# Mutations in a minibinder for a Clostridium methyltransferase domain-containing protein

Our target was a methyltransferase domain-containing protein from Clostridium.

Target sequence: MKEEYNPFLKTALKRTKLSLPMRLLKEKNLLQGTILDFGCGNGDDCRLLQKEGFNIFRYDKYNPVYKEDRLLQNHYDTLTCNYVFNVMDNLEEHYQLIEMLKKLSNNVYIAVRSDIKAKQNNWVFDEHSQGYWTSKGSFQRFYNNIVCDILFQSQGNIEYIHNGNDFKLFKLT

Starting binder: MELTKEEKEKIRENMETLASYAKYFARKGKKKIEEAKKSGPEGREEKIKEIEEIVRGLKVIVEKANEVAEKLK

Predicted complex (target, then binder):
């Protein structure tokens, strides 16, 4: 039996606070109308925002609880995709995901990790995936402004909401 | 005017990133061309789309290289 890499099998613990990207979007009043949180993981952000009255739905291809493909047949006023692209080792799927997200919403917000720790941890660079395999066998790609331009601006226009060395949050149109 | 040590290091890092992605897209392009040579008419539309993805990536690389060249004037 052939094992396939699934970046979401290493599930995070249940959270009691919004993720930083989602909190920033909320604080800036950018979470409007019907919202889809794509790549929701355990769904903590969606659960917390629903308690505040947001009309938000959650989807995750790799979490059976939230793999409701029917949600991908709708169009949403806002779409969030936080820390999904960082763990995608297949750049063809990376491109295809961007195209799908743009079909699902005219207001797409993406968060990616930017902090570069690969040199300090001796992780192995994979030029086929343009990222690093960690010692635990997971994949990570880190996005500085050039990588964002190459992998996102080729398919749209980037408008940064947060452009830090730790993470970037941007609208892709 | 002279570039600072920090500016030179950032330029070097950006050029290494551009070179790495240029090599990646060139390799993917060569692979897709070989696959297209084996495809029948039914498979050509998918291969054309894949080649178009590669071309778009290369265009961004060219644009960024030109932006760096302008900043060095």
């Amino acid at each position: 039996m052939k094992e396939e890499y699934n970046p979401f099998l290493k599930t995070a613990l249940k959270r009691t606070k919004l993720s930083l990207p989602m909190r920033l979007l909320k604080e800036k009043n950018l979470l409007q109308g019907t919202i889809l949180d794509f790549g929701c993981g355990n769904g903590d952000d969606c659960r917390l925002l629903q308690k505040e009255g947001f009309n938000i739905f959650r989807y995750d291809k790799y979490n059976p609880v939230y793999k409701e493909d029917r949600l991908l047949q709708n169009h949403y006023d806002t779409l969030t995709c936080n820390y999904v692209f960082n763990v995608m080792d297949n750049l063809e799927e990376h491109y295809q995901l961007i195209e799908m997200l743009k079909k699902l919403s005219n207001n797409v917000y993406i968060a990616v990790r930017s902090d570069i720790k690969a040199k300090q941890n001796n992780w192995v660079f994979d030029e086929h995936s343009q990222g690093y395999w960690t010692s635990k066998g997971s994949f990570q790609r880190f996005y500085n402004n050039i990588v964002c331009d190459i992998l996102f601006q080729s398919q749209g226009n980037i408008e940064y909401i947060h452009n830090g060395n730790d993470f970037k949050l941007f609208k892709l149109t | 005017m002279e570039l600072t040590k920090e500016e030179k290091e950032k330029i070097r890092e950006n050029m290494e990133t551009l070179a790495s992605y240029a090599k990646y897209f060139a390799r993917k392009g060569k692979k897709k061309i070989e696959e297209a040579k084996k495809s029948g008419p039914e498979g050509r539309e998918e291969k054309i789309k894949e080649i178009e993805e590669i071309v778009r990536g290369l265009k961004v690389i060219v644009e960024k290289a030109n932006e760096v060249a302008e900043k060095l004037k």

Every structure and binding effect here was inferred by computation, and none was observed in an experiment.

## E53K

Under E53K, predicted binding to the target was better. Glu53, on the binder's second helix, had rested against the target's Tyr95, whereas lysine found no lasting partner. The binder's Leu18 also lost touch with the target's Ile146, so the contacts did not explain the gain. This mutant became our reference, the design to beat.

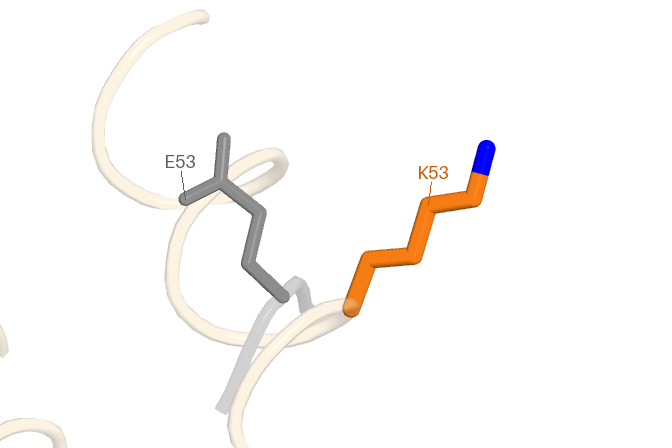
E53K, with the old binder laid onto the new pose: the old side chain is gray and the new one orange, while target residues, blue in other close-ups, are too distant to be drawn. Throughout, dashed lines are the polar contacts of just the one model drawn; the text follows the consensus of the predictions, so the two can differ.

## R27W

Next we modeled R27W, on the first helix, and it appeared to leave binding about the same. Arginine's salt bridge to the target's Glu127 gave way to a tryptophan lying against the target's His128. Elsewhere, the binder's Phe25 reached Ile150, while its Glu13 and Asn14 lost their links to Lys119 and Asn144. Perhaps gains and losses canceled. We kept the reference.

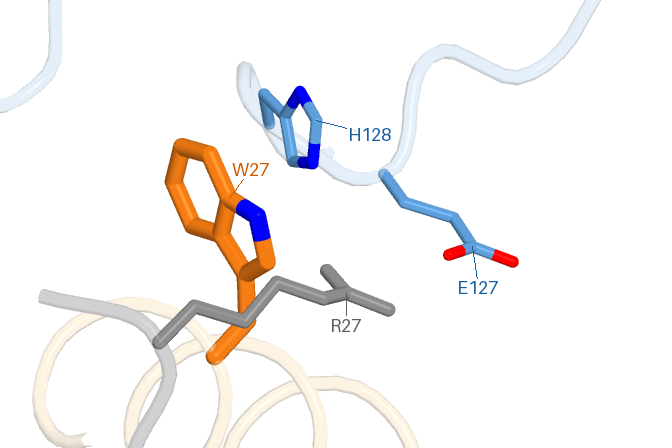
R27W with the target's Glu127 and His128.

## E13L

Following E13L, the complex was predicted to be less stable. Glu13, on the binder's first helix, had formed a salt bridge with the target's Lys119. Leucine had no charge to offer and made no persistent contact instead, which probably accounted for the drop. Glutamate stayed.

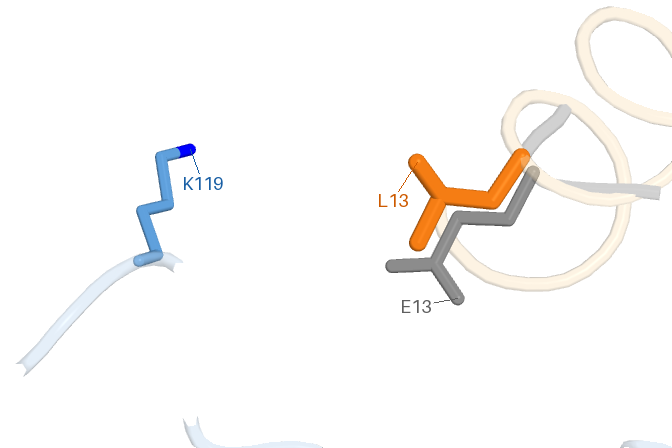
E13L with the target's Lys119.

## Y24T

Judged against the reference, Y24T greatly diminished predicted binding. Tyr24, on the first helix, had lain against the target's Leu91 and His128, and with threonine the binder could not be placed reliably. In this background, the smaller side chain may have left too little surface against the target. The reference stood.

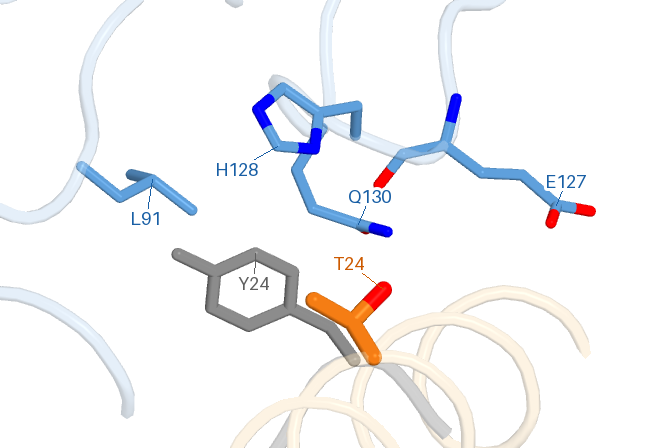
Y24T, laid onto the earlier pose, with the target's Leu91, Glu127, His128 and Gln130.

## T17I/Y24T/K53E

Consider T17I/Y24T/K53E, which improved predicted binding. This time Thr24 gave up Leu91 but sat against the target's His128 and Gln130, hydrogen bonding to Gln130 and to the backbone of Glu127. Threonine holds its hydroxyl close to the helix, which could suit such nearby polar partners.

On the same helix, Thr17 had leaned on the target's Ile146, while the greasier Ile17 only grazed Asn144, Ile146, Val147 and Ile150. The restored Glu53 returned to Tyr95. The binder also gained packing from Leu18 to Ile146 and from Phe25 to Ile150, plus a hydrogen bond from Arg56 to Tyr95.

Notice that Y24T had been very costly alone, so its effect apparently depended on its companions. We could not divide the credit, and all three mutations went into the new reference.

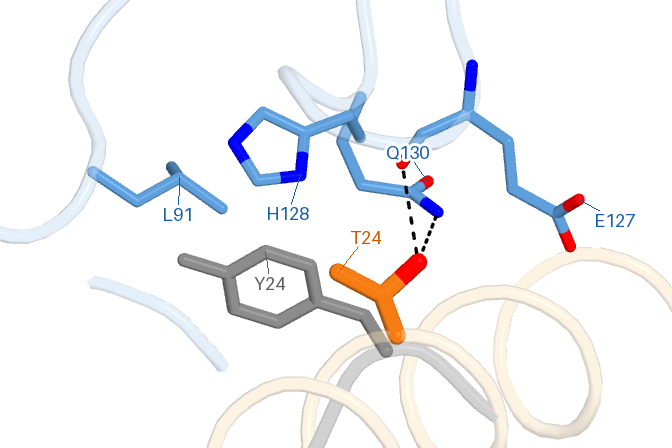
Y24T within the triple mutant, with the target's Leu91, Glu127, His128 and Gln130.

## S20R/E53A/R56Y

Under S20R/E53A/R56Y, computed binding was worse. Ser20, on the first helix, had made hydrogen bonds to the target's Gln130, including a backbone one. Arginine still bonded to Gln130 and reached the target's Phe125, but the backbone bond disappeared. Neither Ala53 nor Tyr56 held on to Tyr95. The binder also lost the salt bridge from Lys23 to Glu127 and the packing of Val60 against Asp149. Any of these losses could have mattered, and we retained the reference.

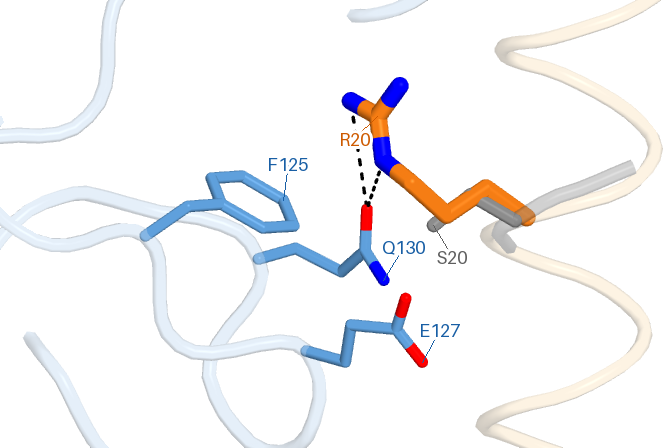
S20R with the target's Phe125, Glu127 and Gln130.

## E13D/I17T/T24Y

What we modeled here was E13D/I17T/T24Y, and it appeared to impair binding. Asp13 preserved the salt bridge to the target's Lys119, and Thr17 settled back against Ile146. Tyr24 covered Leu91, His128 and Gln130 but lacked threonine's hydrogen bonds. The binder's Lys23 let go of Glu127, and its Glu53 and Arg56 let go of Tyr95. This was consistent with Ile17 and Thr24 helping together, although Asp13 clouded the comparison. The reference remained.

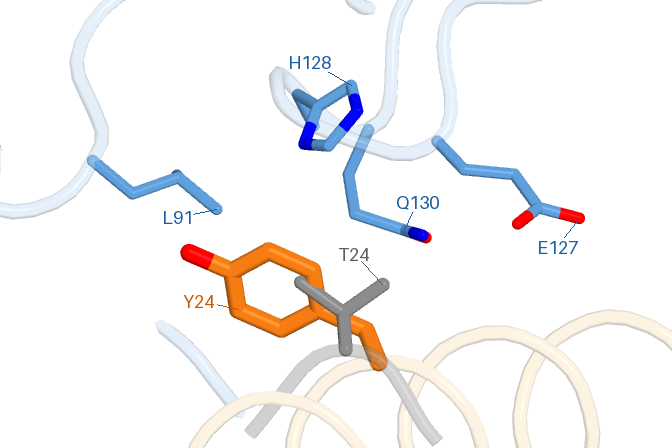
T24Y with the target's Leu91, Glu127, His128 and Gln130.

## S20K

Following S20K, the modeled complex was far less stable. Serine had been hydrogen bonded to the target's Gln130, and lysine yielded no dependable arrangement to inspect. Taken with the arginine mutant, this suggested that a long, positive side chain fitted poorly where a small hydroxyl had served. We kept Ser20.

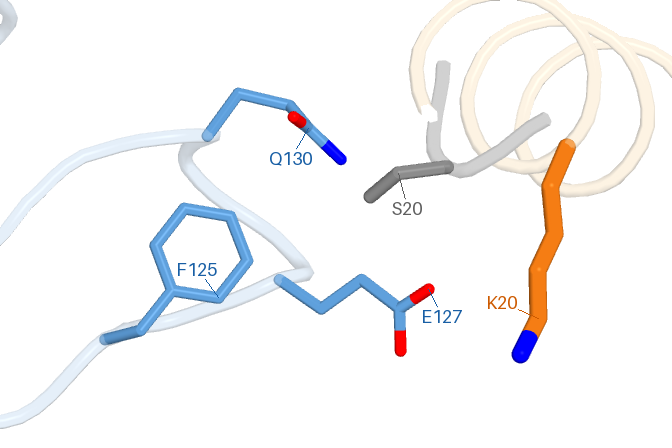
S20K, laid onto the earlier pose, with the target's Phe125, Glu127 and Gln130.

## N14W/G57Y/I61W

Compared with the reference, N14W/G57Y/I61W gave much weaker predicted binding. The binder's Asn14 had hydrogen bonded to Asn144 and touched Ile146. On its second helix, Gly57 had just brushed the target's Ser154, and Ile61 had rested against Ile150. With large aromatic rings at all three positions, no trustworthy complex emerged. Crowding was a plausible cause, though we could not single out one mutation. None was carried forward.

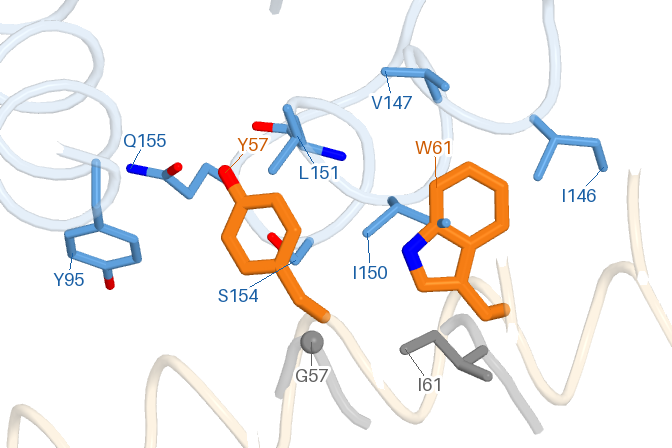
G57Y and I61W, laid onto the earlier pose, with target residues including Tyr95, Ile146, Ile150 and Ser154.

## K32R/E53D/V60I

Now take K32R/E53D/V60I, which sharply worsened predicted binding. The binder's Lys32 had only skimmed Glu92, its Glu53 had met Tyr95, and its Val60 had nestled against Asp149 and Ser154. These were conservative substitutions, yet the binder's position became uncertain. Aspartate may have been too short, or isoleucine too bulky, but neither was tested alone. The reference was unchanged.

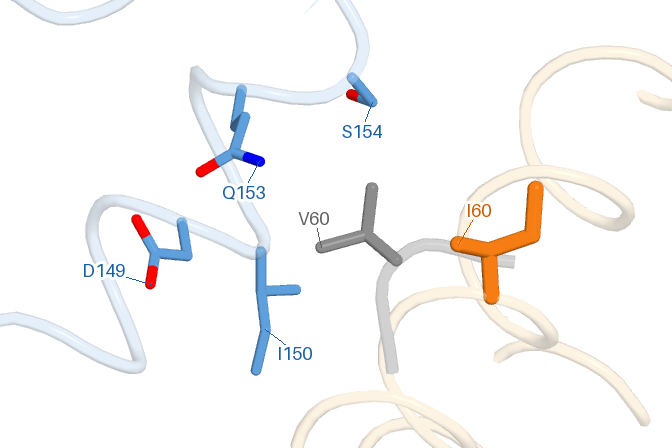
V60I, laid onto the earlier pose, with the target's Asp149, Ile150, Gln153 and Ser154.

## E63K

Under E63K, binding was expected to be far worse. Glu63, on the second helix, had made only glancing contact with the target's Gln153, and the mutant had no well-defined placement. So light a contact hardly explained so large an effect, though reversing the charge near the target's acidic Asp149 might have contributed. We kept glutamate.

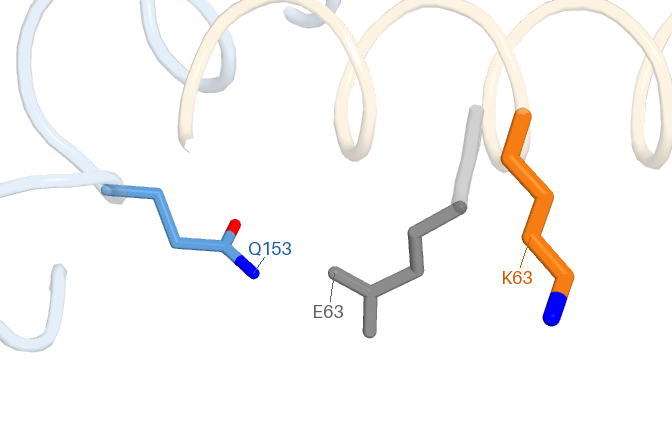
E63K, laid onto the earlier pose, with the target's Gln153.

## Y21T/T24Y/R56E

We then modeled Y21T/T24Y/R56E, and it appeared to impair binding severely. Tyr21, on the binder's first helix, had spanned the target's Gln130, Val147, Ile150 and Leu151, a largely hydrophobic patch that threonine could scarcely cover. The other mutations replaced Thr24, with its bonds to Glu127 and Gln130, and Arg56, with its bond to Tyr95. No convincing complex was found, and the blame could have been shared. The reference held.

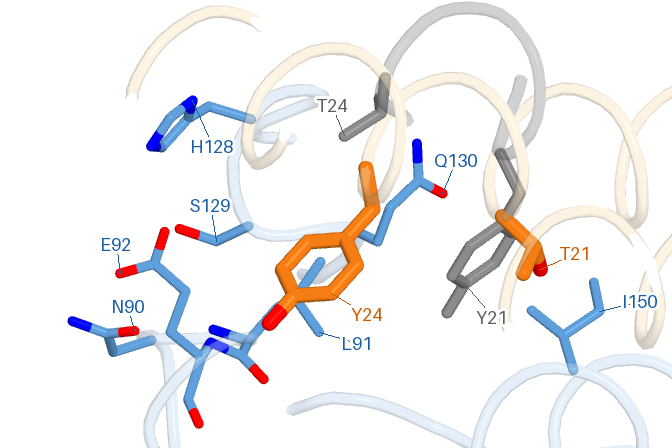
Y21T and T24Y, laid onto the earlier pose, with target residues including Leu91, His128, Gln130 and Ile150.

## P41A

Following P41A, the complex was computed to be much less stable. Pro41, in the binder's second helix, had no regular contact with the target, yet the alanine mutant could not be positioned with any certainty. The contacts offered no explanation, although proline's rigid backbone may have helped shape the binder. Proline stayed.

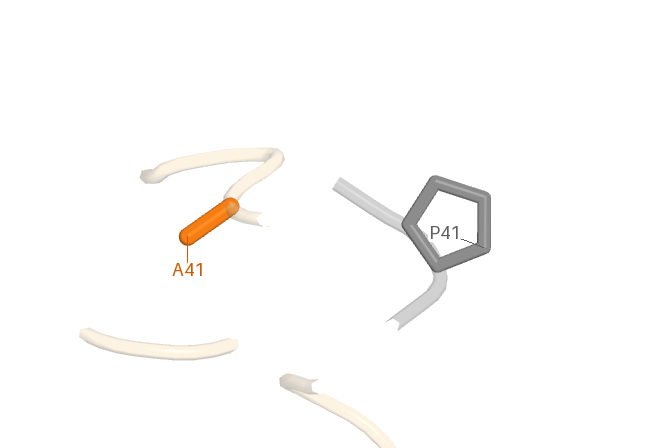
P41A, laid onto the earlier pose, with no target residue near enough to be drawn.

## R56A

Judged against the reference, R56A greatly reduced predicted binding. Arg56 had hydrogen bonded to the target's Tyr95, which alanine's methyl group could not do, and no reliable binding geometry remained. This mutation isolated the position, supporting a role for arginine's long, hydrogen-donating side chain in this background. We retained it.

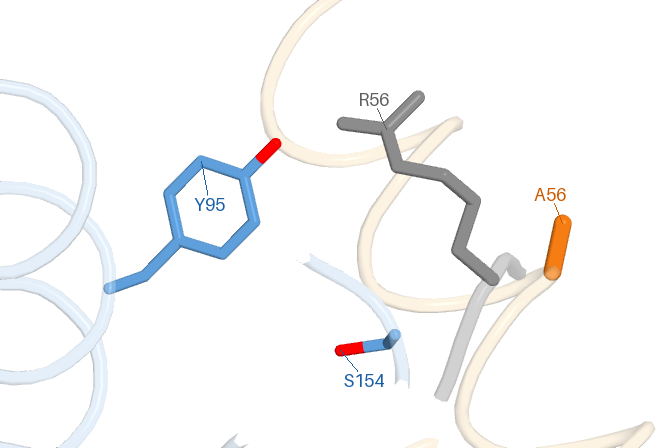
R56A, laid onto the earlier pose, with the target's Tyr95 and Ser154.

## R27H

Consider R27H, which improved predicted binding. The binder's Arg27 had formed a salt bridge with the target's Glu127, while histidine made no sustained contact, so the contacts did not account for the gain. That bridge may have been dispensable, as the tryptophan mutant had also suggested, and the binder's Lys23 still paired with Glu127. This mutant became the reference.

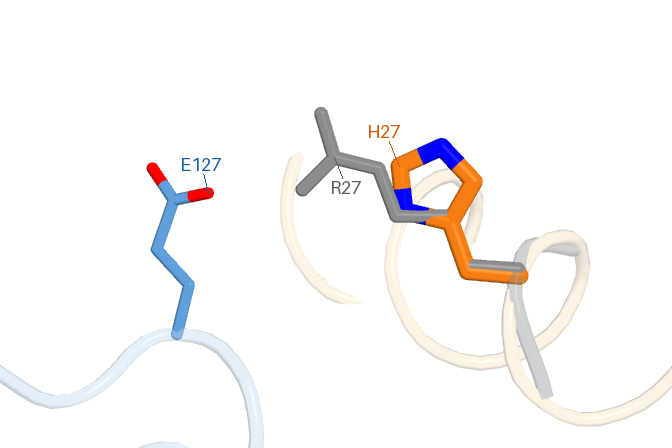
R27H with the target's Glu127.

## What this target wanted from a binder

Our best design carried T17I/Y24T/R27H relative to the start. Its predicted binding was far better, and its interface was modeled with confidence.

Final binder: MELTKEEKEKIRENMEILASYAKTFAHKGKKKIEEAKKSGPEGREEKIKEIEEIVRGLKVIVEKANEVAEKLK

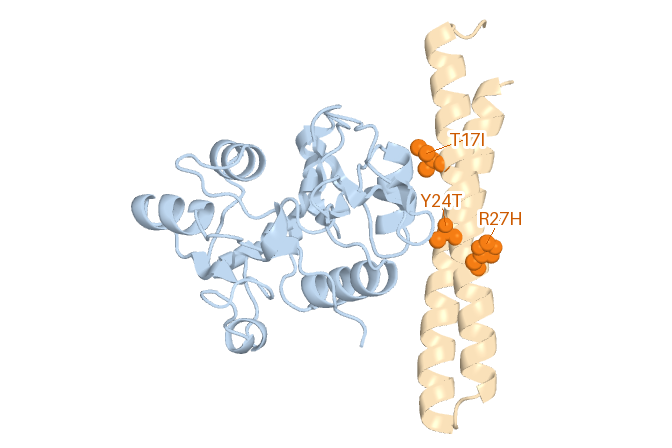
The whole final complex, with the target pale blue, the binder pale orange and side chains that differ from the start as orange spheres.

So what did the predictions favor? At the center, they placed hydrophobic and aromatic binder residues, Leu18, Tyr21, Phe25 and Ile61, over the target's Ile146, Val147, Ile150 and Leu151, although none was mutated alone. Beside that patch, they favored small hydroxyl side chains: Ser20 for the target's Gln130, and Thr24 for Gln130 and the Glu127 backbone. Thr24 paid off only in the company of Ile17 and Glu53.

Around the edge, the binder's Arg56 and Glu53 met Tyr95, with arginine the better supported choice. Its Asn14 bonded to Asn144, its Val60 fitted against Asp149 and Ser154, and its Lys23, Lys28 and Lys64 paired with the target's acidic Glu127, Glu92 and Asp149. Histidine was preferred to arginine at binder position 27.

The predictions argued against long, positive side chains at binder position 20, leucine at 13, alanine at 56, and bulky aromatics at 14, 57 and 61 together. They also favored keeping Pro41 and Glu63, a reminder that a residue with little or no target contact was not necessarily free to change.